# Replacements in an antibody Fv against flagellar protein FliT

The target is bacterial flagellar protein FliT: MAKSLVETLLDDFWLLSLSLEQALEHDDWDQVIGLLQRREEVLRTLECLEPDPAWLPKLRRAMEADMRCQELIQRKQRALLLELEEETQQRRCSEHYRPLPLEPPSHFEGEG

The starting Fv, numbered sequentially along each chain, is: VH: QITLKESGPTLVKPTQTLTLTCTVSGFSLTDSPIHWIRQPPGKALEWLGVIDYGDIYIYNAAFMSRLTITKDNSKNQVVLTMNNMDPVDTATYYCARLDRDTFILDYWGQGTLVTVSS VL: DIQMTQSPSSLSASVGDRVTITCKASQDILDFLAWYQQKPGKAPKLLIYDATNLYTGVPDRFSGSGYGTDFTFTISSLQPEDIATYFCQQLYTVPLTFGQGTKLEIK

Modelled complex:
Amino acid sequence: MAKSLVETLLDDFWLLSLSLEQALEHDDWDQVIGLLQRREEVLRTLECLEPDPAWLPKLRRAMEADMRCQELIQRKQRALLLELEEETQQRRCSEHYRPLPLEPPSHFEGEG
Amino acid sequence: QITLKESGPTLVKPTQTLTLTCTVSGFSLTDSPIHWIRQPPGKALEWLGVIDYGDIYIYNAAFMSRLTITKDNSKNQVVLTMNNMDPVDTATYYCARLDRDTFILDYWGQGTLVTVSS
Amino acid sequence: DIQMTQSPSSLSASVGDRVTITCKASQDILDFLAWYQQKPGKAPKLLIYDATNLYTGVPDRFSGSGYGTDFTFTISSLQPEDIATYFCQQLYTVPLTFGQGTKLEIK
Repeated sequence: MAKSLVETLLDDFWLLSLSLEQALEHDDWDQVIGLLQRREEVLRTLECLEPDPAWLPKLRRAMEADMRCQELIQRKQRALLLELEEETQQRRCSEHYRPLPLEPPSHFEGEG
Repeated sequence: QITLKESGPTLVKPTQTLTLTCTVSGFSLTDSPIHWIRQPPGKALEWLGVIDYGDIYIYNAAFMSRLTITKDNSKNQVVLTMNNMDPVDTATYYCARLDRDTFILDYWGQGTLVTVSS
Repeated sequence: DIQMTQSPSSLSASVGDRVTITCKASQDILDFLAWYQQKPGKAPKLLIYDATNLYTGVPDRFSGSGYGTDFTFTISSLQPEDIATYFCQQLYTVPLTFGQGTKLEIK
């Protein structure tokens, strides 16, 4: 049987969301950006169509995958922010700490 | 009648590249994604990947570095390529379609046993 | 990856017996679970989808239940033609993963 446009778009959204989840898990950011763009195109097209309760089983699967993607993105953003805060803290501590010299410069010693 | 049939070599030497073809009938490749799954003798089924009619590909990360799935809609064919075969890759290889109503692998090919041996 | 663990790995039963097989997911998969029958030398055949739904043409002696991580497959009255290996599969996320199977034999 021929697949309708709606069925195609719902399948695409689901598979793109699964692919996005995998790309996020592997930190493949070029793929992440491309997959987000492709998902946006699918969603914009779906918004032009009349909603139908028959979409719910496929939409449910896609929404679950999307929720996992959003949680992954938030987790990675949080980890990056913590990493940046730690580097900033270390830099501030390093810049303010100056131990007193234990020995004066020795270039004027008569040694010889 | 919906059918899928795997074809290709049954014996491959270690380090060689395996190429298997899934030929479908009774539906169009533009209508359903095709999955590849294998079953090593006496072991659980292992999912390899999926190809969608819209150029969406997802590979199992365990095989990602040596696996390619492509399609030719005009020939009703999906091709699995797996590089650098090893004896542990000995398995029956299946293609299966994803049913769009149930999101389940409802039709499977008969499978083809591929033995990797010197 | 989501691990699917079946129990028992094999079992023997008599015709007419009630047979129960369990499947446990390593994490919450909602109801995105399928059950298959595989006879020797044959491809798997779908029996149950979305944990509880009987696939078209499958006899009603087969049933499934569960949600989340714990799932049960039941044959209400075992028939001679039910000799096979049965396994579950999660379709919640990739990679799709399968239980190791339960070999069912008739006494």

None of these binders has been made or tested; all structures and binding effects are predictions.

## VH I58V

With VH I58V, the Fv is predicted to bind FliT more loosely. In CDR-H2, isoleucine and valine both rest against target L18 and S19. The smaller valine may cover that patch less fully, although the contacts alone don't explain the loss, and some are even gained elsewhere. The starting Fv remains the parent sequence.

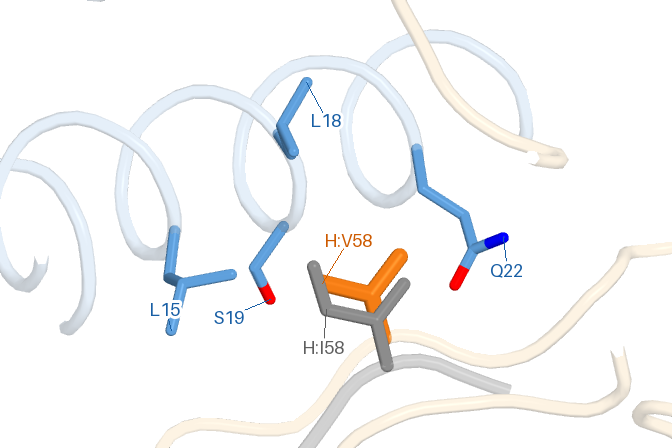
VH I58V, with the old side chain in gray, the new one in orange and target L15, L18, S19 and Q22 in blue. The close-ups each come from a single predicted structure, whose polar contacts are dashed; the text follows the consensus of the predictions, so the two can differ.

## VH I58E

With VH I58E installed, the Fv is expected to be a far weaker binder. Glutamate touches target L18 and Q22 and hydrogen-bonds to the S19 backbone, but the pose shifts and VH I56 leaves target D12 and L15. A charge is probably a poor partner for this leucine-lined surface. The replacement is dropped.

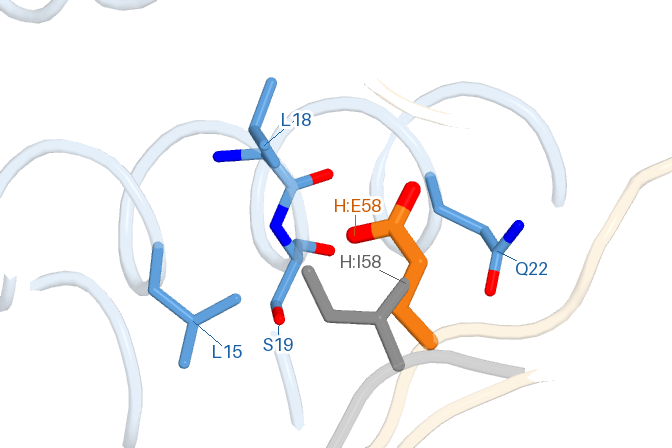
VH I58E beside target L15, L18, S19 and Q22.

## VH D55W

Next to the parent sequence, the VH D55W mutant is modelled to bind about equally well. The CDR-H2 aspartate only grazes target R38, whereas tryptophan lies against it and adds a hydrogen bond from its own backbone. Meanwhile VH R100 loses touch with target K3, perhaps offsetting the gain. Aspartate stays.

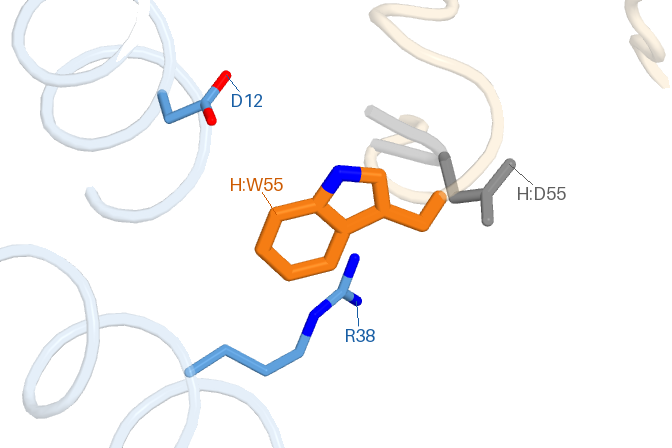
VH D55W with target D12 and R38.

## VH S32L

Compared with the parent sequence, VH S32L comes out about level in predicted binding. Neither serine nor leucine makes lasting contact with FliT from this CDR-H1 position, so the added hydrophobic surface seems to have no partner. It is not carried forward.

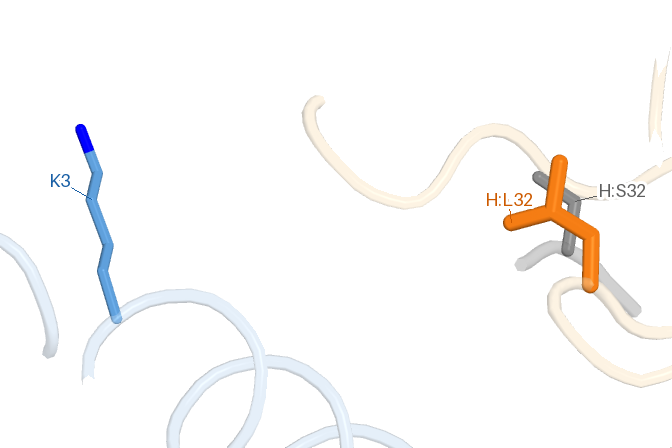
VH S32L and target K3.

## VL Y92L

VL Y92L leaves predicted binding much as it was. Like tyrosine, leucine at this CDR-L3 position leans on target R68 and hydrogen-bonds to it through the binder's backbone. The ring appears dispensable in this pose, but the parent sequence keeps it.

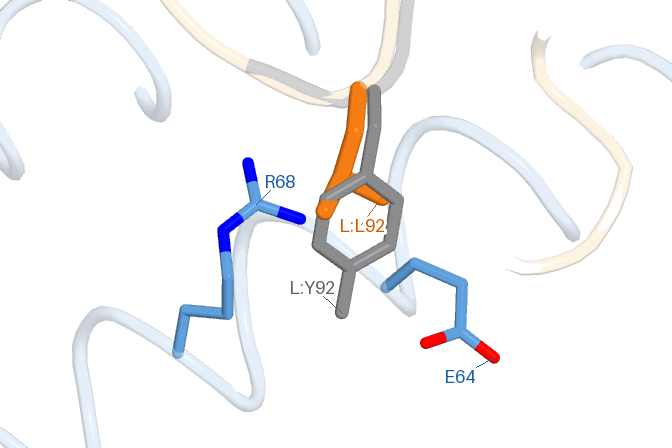
VL Y92L near target E64 and R68.

## VL D31Y

With VL D31Y in place, the Fv is expected to be a better binder. This CDR-L1 position gives up a salt bridge to target R60 and instead sets a ring against target P57, a favorable pairing often seen between aromatics and proline.

The pose shifts too. VH I56, Y57 and M64 gain contacts with target R38, S19 and H26, respectively, and VH D52 moves away from the like charge of target D12. VH I56 also leaves D12, and VH L98 leaves target W14. The benefit may therefore come from the rearrangement as well as the ring. This mutant becomes the parent sequence.

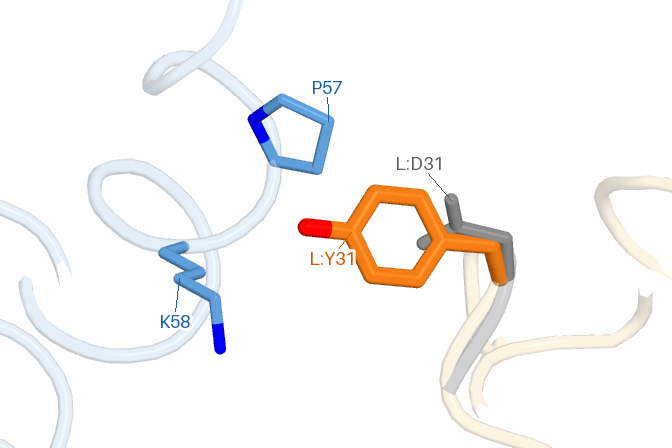
VL D31Y with target P57 and K58, the old binder laid onto the new pose.

## VH D101S

Beside its new parent sequence, the VH D101S mutant is predicted to bind about as well. The CDR-H3 aspartate skims target M1 and K3, while serine forms a backbone-to-backbone hydrogen bond with K3. A bond to this possibly mobile end of FliT may be worth little, and the replacement is set aside.

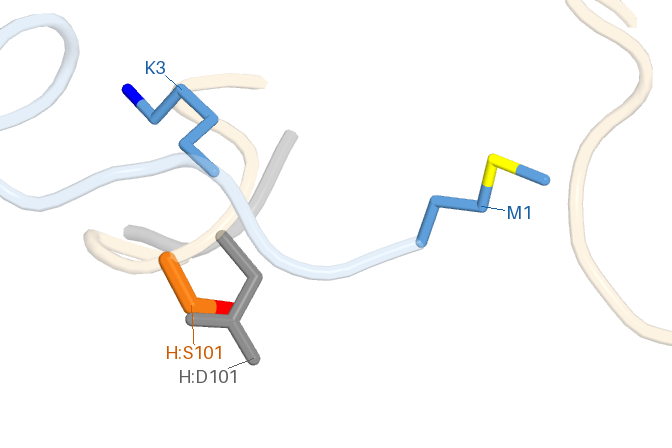
VH D101S beside target M1 and K3.

## VL Y31F

Set against the parent sequence, VL Y31F is roughly equal in computed binding. Phenylalanine meets target P57 as tyrosine does, suggesting that the ring matters more than its hydroxyl. Tyrosine is retained.

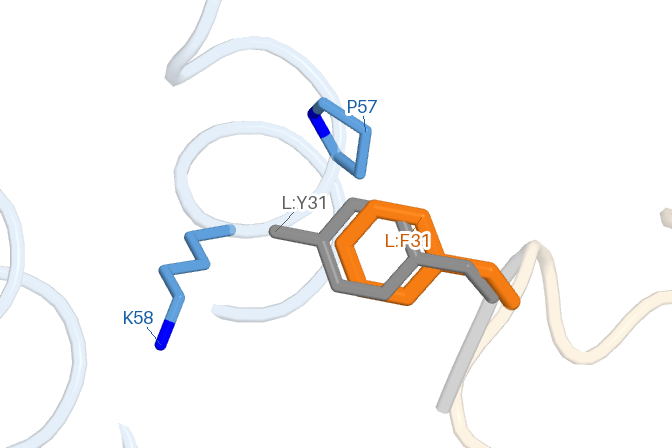
VL Y31F near target P57 and K58.

## VL V94Y

VL V94Y is predicted to loosen binding greatly. Valine in CDR-L3 sits against target L18; tyrosine keeps that contact and also reaches target L15, with further contacts appearing in VH. These gains don't explain the result, though the large ring may fit poorly in a space suited to valine. The parent sequence is unchanged.

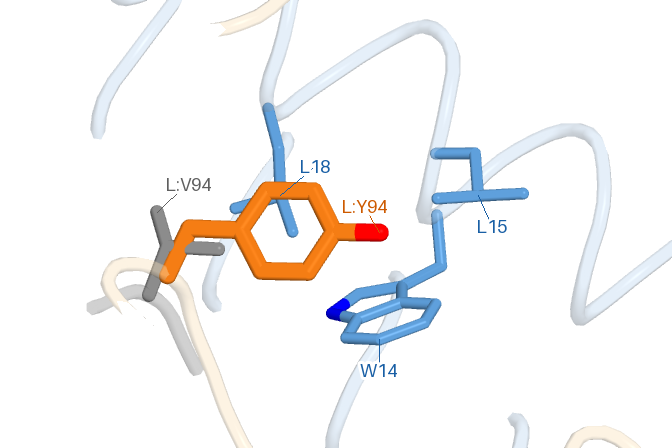
VL V94Y among target W14, L15 and L18.

## VH D55F, Y57K and I58P

With VH D55F, Y57K and I58P together, the Fv is expected to be a poorer binder. VH F55 settles against target L35 and R38, and its backbone bonds to target S19 and Q31. VH K57 keeps the backbone bond to S19 but lacks tyrosine's hydrogen bond to target D28 and its contact with Q31. VH P58 still touches target L18 and S19, while VH I56 loses R38.

Removing the tyrosine or constraining CDR-H2 with proline could be responsible, but the effects cannot be separated. None of these replacements is kept.

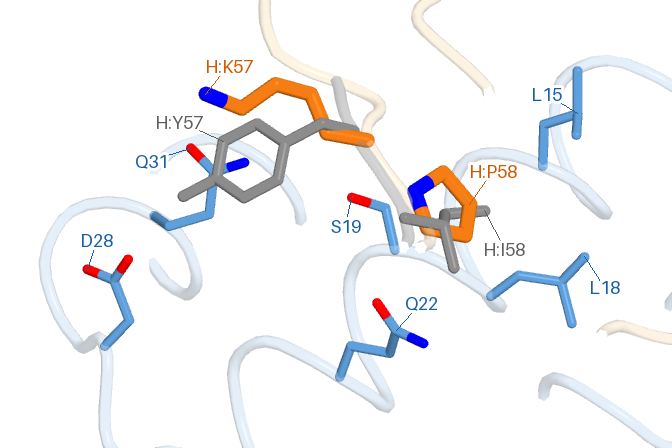
VH I58P and Y57K with target L18, S19, D28 and Q31.

## VH I58V, T102R and F103H

Next to the parent sequence, the mutant carrying VH I58V, T102R and F103H is modelled to bind better. VH V58 retains target L18 and S19. In CDR-H3, R102 only brushes target M1 and K3, much as threonine brushed M1, and H103 lies against target D11 and W14 as phenylalanine did. Nearby, VH R100 gains contact with target T8.

Histidine's polar ring might suit a site shared by an acid and a tryptophan. Still, no single replacement can take the credit, and I58V alone was unfavorable in the starting Fv. All three enter the parent sequence.

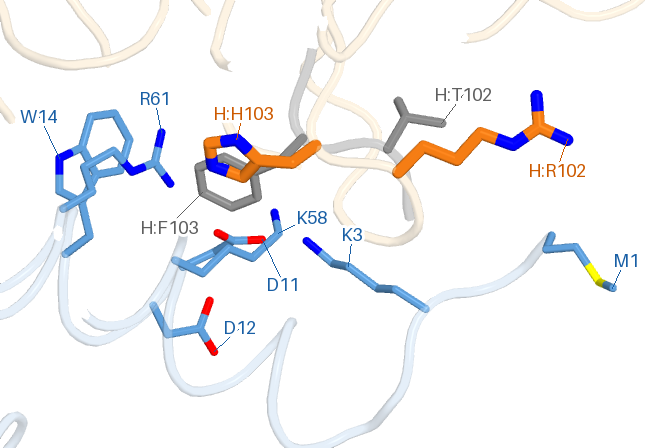
VH F103H and T102R with target M1, K3, D11 and W14.

## VH Y59R with VL L91F and Y92I

Compared with the parent sequence, the combination of VH Y59R, VL L91F and VL Y92I comes out lower in predicted binding. Their backbone bonds to target Q22, R61 and W14, respectively, all survive, and VL F91 adds contact with W14.

However, VL I92 cannot make tyrosine's hydrogen bond to target E64. VH I56, Y57 and R100 also lose their respective contacts with target L15, Q31 and T8. The cost may be spread across the interface, and the mutant is discarded.

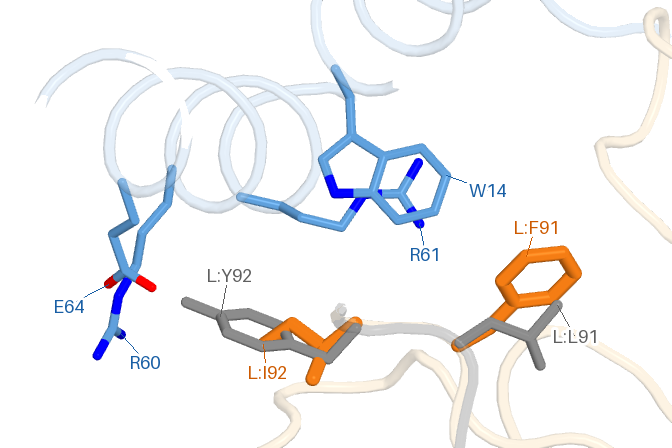
VL Y92I and L91F near target W14, R60, R61 and E64.

## VL T93D

The VL T93D mutant is predicted to hold FliT much like the parent sequence. A CDR-L3 hydrogen bond to target R68 becomes a salt bridge and VH picks up contacts, but VL Y92 loses its backbone bond to target W14. These changes may cancel, especially since charged groups pay a price for shedding water. Threonine stays.

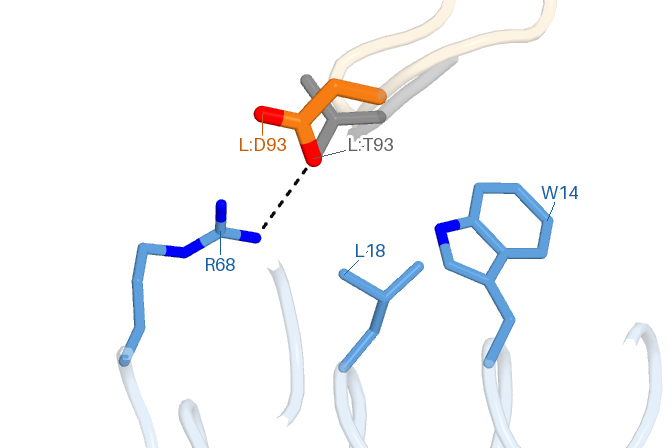
VL T93D with target W14, L18 and R68.

## VH H103D

With VH H103D installed, the Fv is expected to be a weaker binder. Aspartate forms salt bridges with target K3 and K58, but it gives up the ring's packing against target D11 and W14 and brings a negative charge close to D11. The contact of VH R100 with target T8 and the bond from VL Y92 to W14 also disappear. Repulsion and lost packing probably outweigh the new bridges, and histidine is retained.

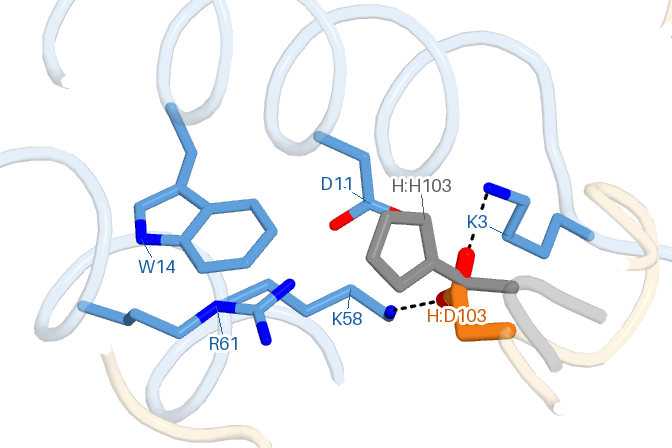
VH H103D among target K3, D11, W14 and K58.

## VH Y59W and R102K with VL Y92F

Beside the parent sequence, the mutant with VH Y59W, VH R102K and VL Y92F is computed to bind about equally well. VH W59 preserves the backbone bond to target Q22, and VH K102, like arginine, hardly reaches FliT. VL F92 keeps target W14 and R61, and rests against target E64 where tyrosine hydrogen-bonded to it. These conservative replacements seem to preserve the fit, but are not adopted.

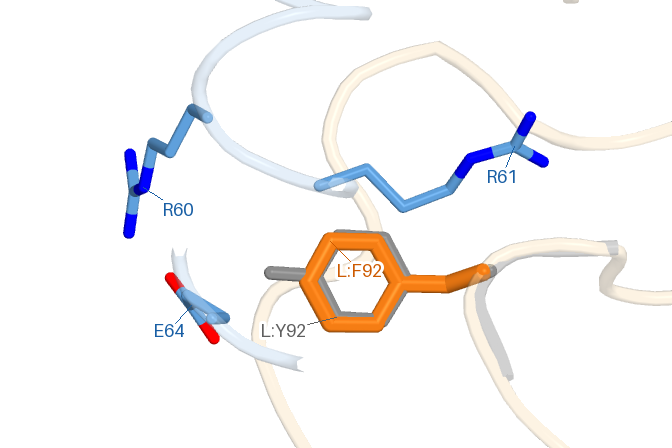
VL Y92F beside target R60, R61 and E64.

## VH I56E and V58F with VL L30W

Set against the parent sequence, the combination of VH I56E, VH V58F and VL L30W falls far lower in predicted binding. In the parent sequence, VH I56 touches target L15, L16 and R38, VH V58 touches L18 and S19, and VL L30 touches P57 and R60. The mutant cannot be placed reliably on FliT, so its contacts are unknown. A charge beside leucines or the bulk of the new rings could be at fault. It is not kept.

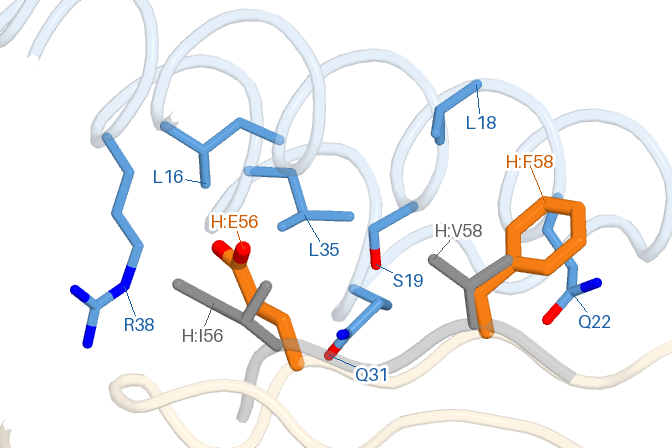
VH I56E and V58F laid onto the earlier design's pose, with target L16, L18, S19 and R38.

## The resulting Fv

The best design carries VL D31Y plus VH I58V, T102R and F103H. It is predicted to bind far better than the starting Fv, with a confidently modelled interface.

Its sequence is: VH: QITLKESGPTLVKPTQTLTLTCTVSGFSLTDSPIHWIRQPPGKALEWLGVIDYGDIYVYNAAFMSRLTITKDNSKNQVVLTMNNMDPVDTATYYCARLDRDRHILDYWGQGTLVTVSS VL: DIQMTQSPSSLSASVGDRVTITCKASQDILYFLAWYQQKPGKAPKLLIYDATNLYTGVPDRFSGSGYGTDFTFTISSLQPEDIATYFCQQLYTVPLTFGQGTKLEIK

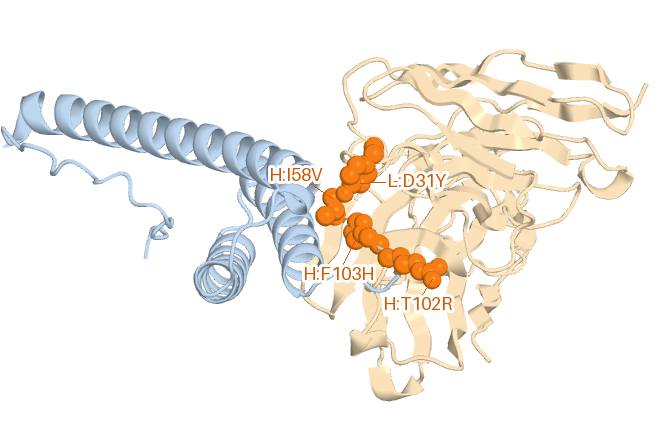
The final complex, with FliT in pale blue, the Fv in pale orange and side chains that differ from the start as orange spheres.

## What FliT wants from a binder

The predictions favor compact hydrophobic side chains at VH 56, VH 58 and VL 94, covering target L15, L16 and L18. They also favor rings at VL 31, where tyrosine or phenylalanine meets target P57, and at VH 103, where histidine meets target D11 and W14.

Around these sit backbone hydrogen bonds from VH 57, VH 59, VL 91 and VL 92, which survive varied side chains. Salt bridges join VH D55, VH R100 and VL D28 to target R38, D12 and R60, respectively.

The predictions argue against acids at VH 58 or VH 103 and against a bulky tyrosine at VL 94. Extra contacts or salt bridges alone do not reliably improve predicted binding; matching each patch in size and charge appears to matter more.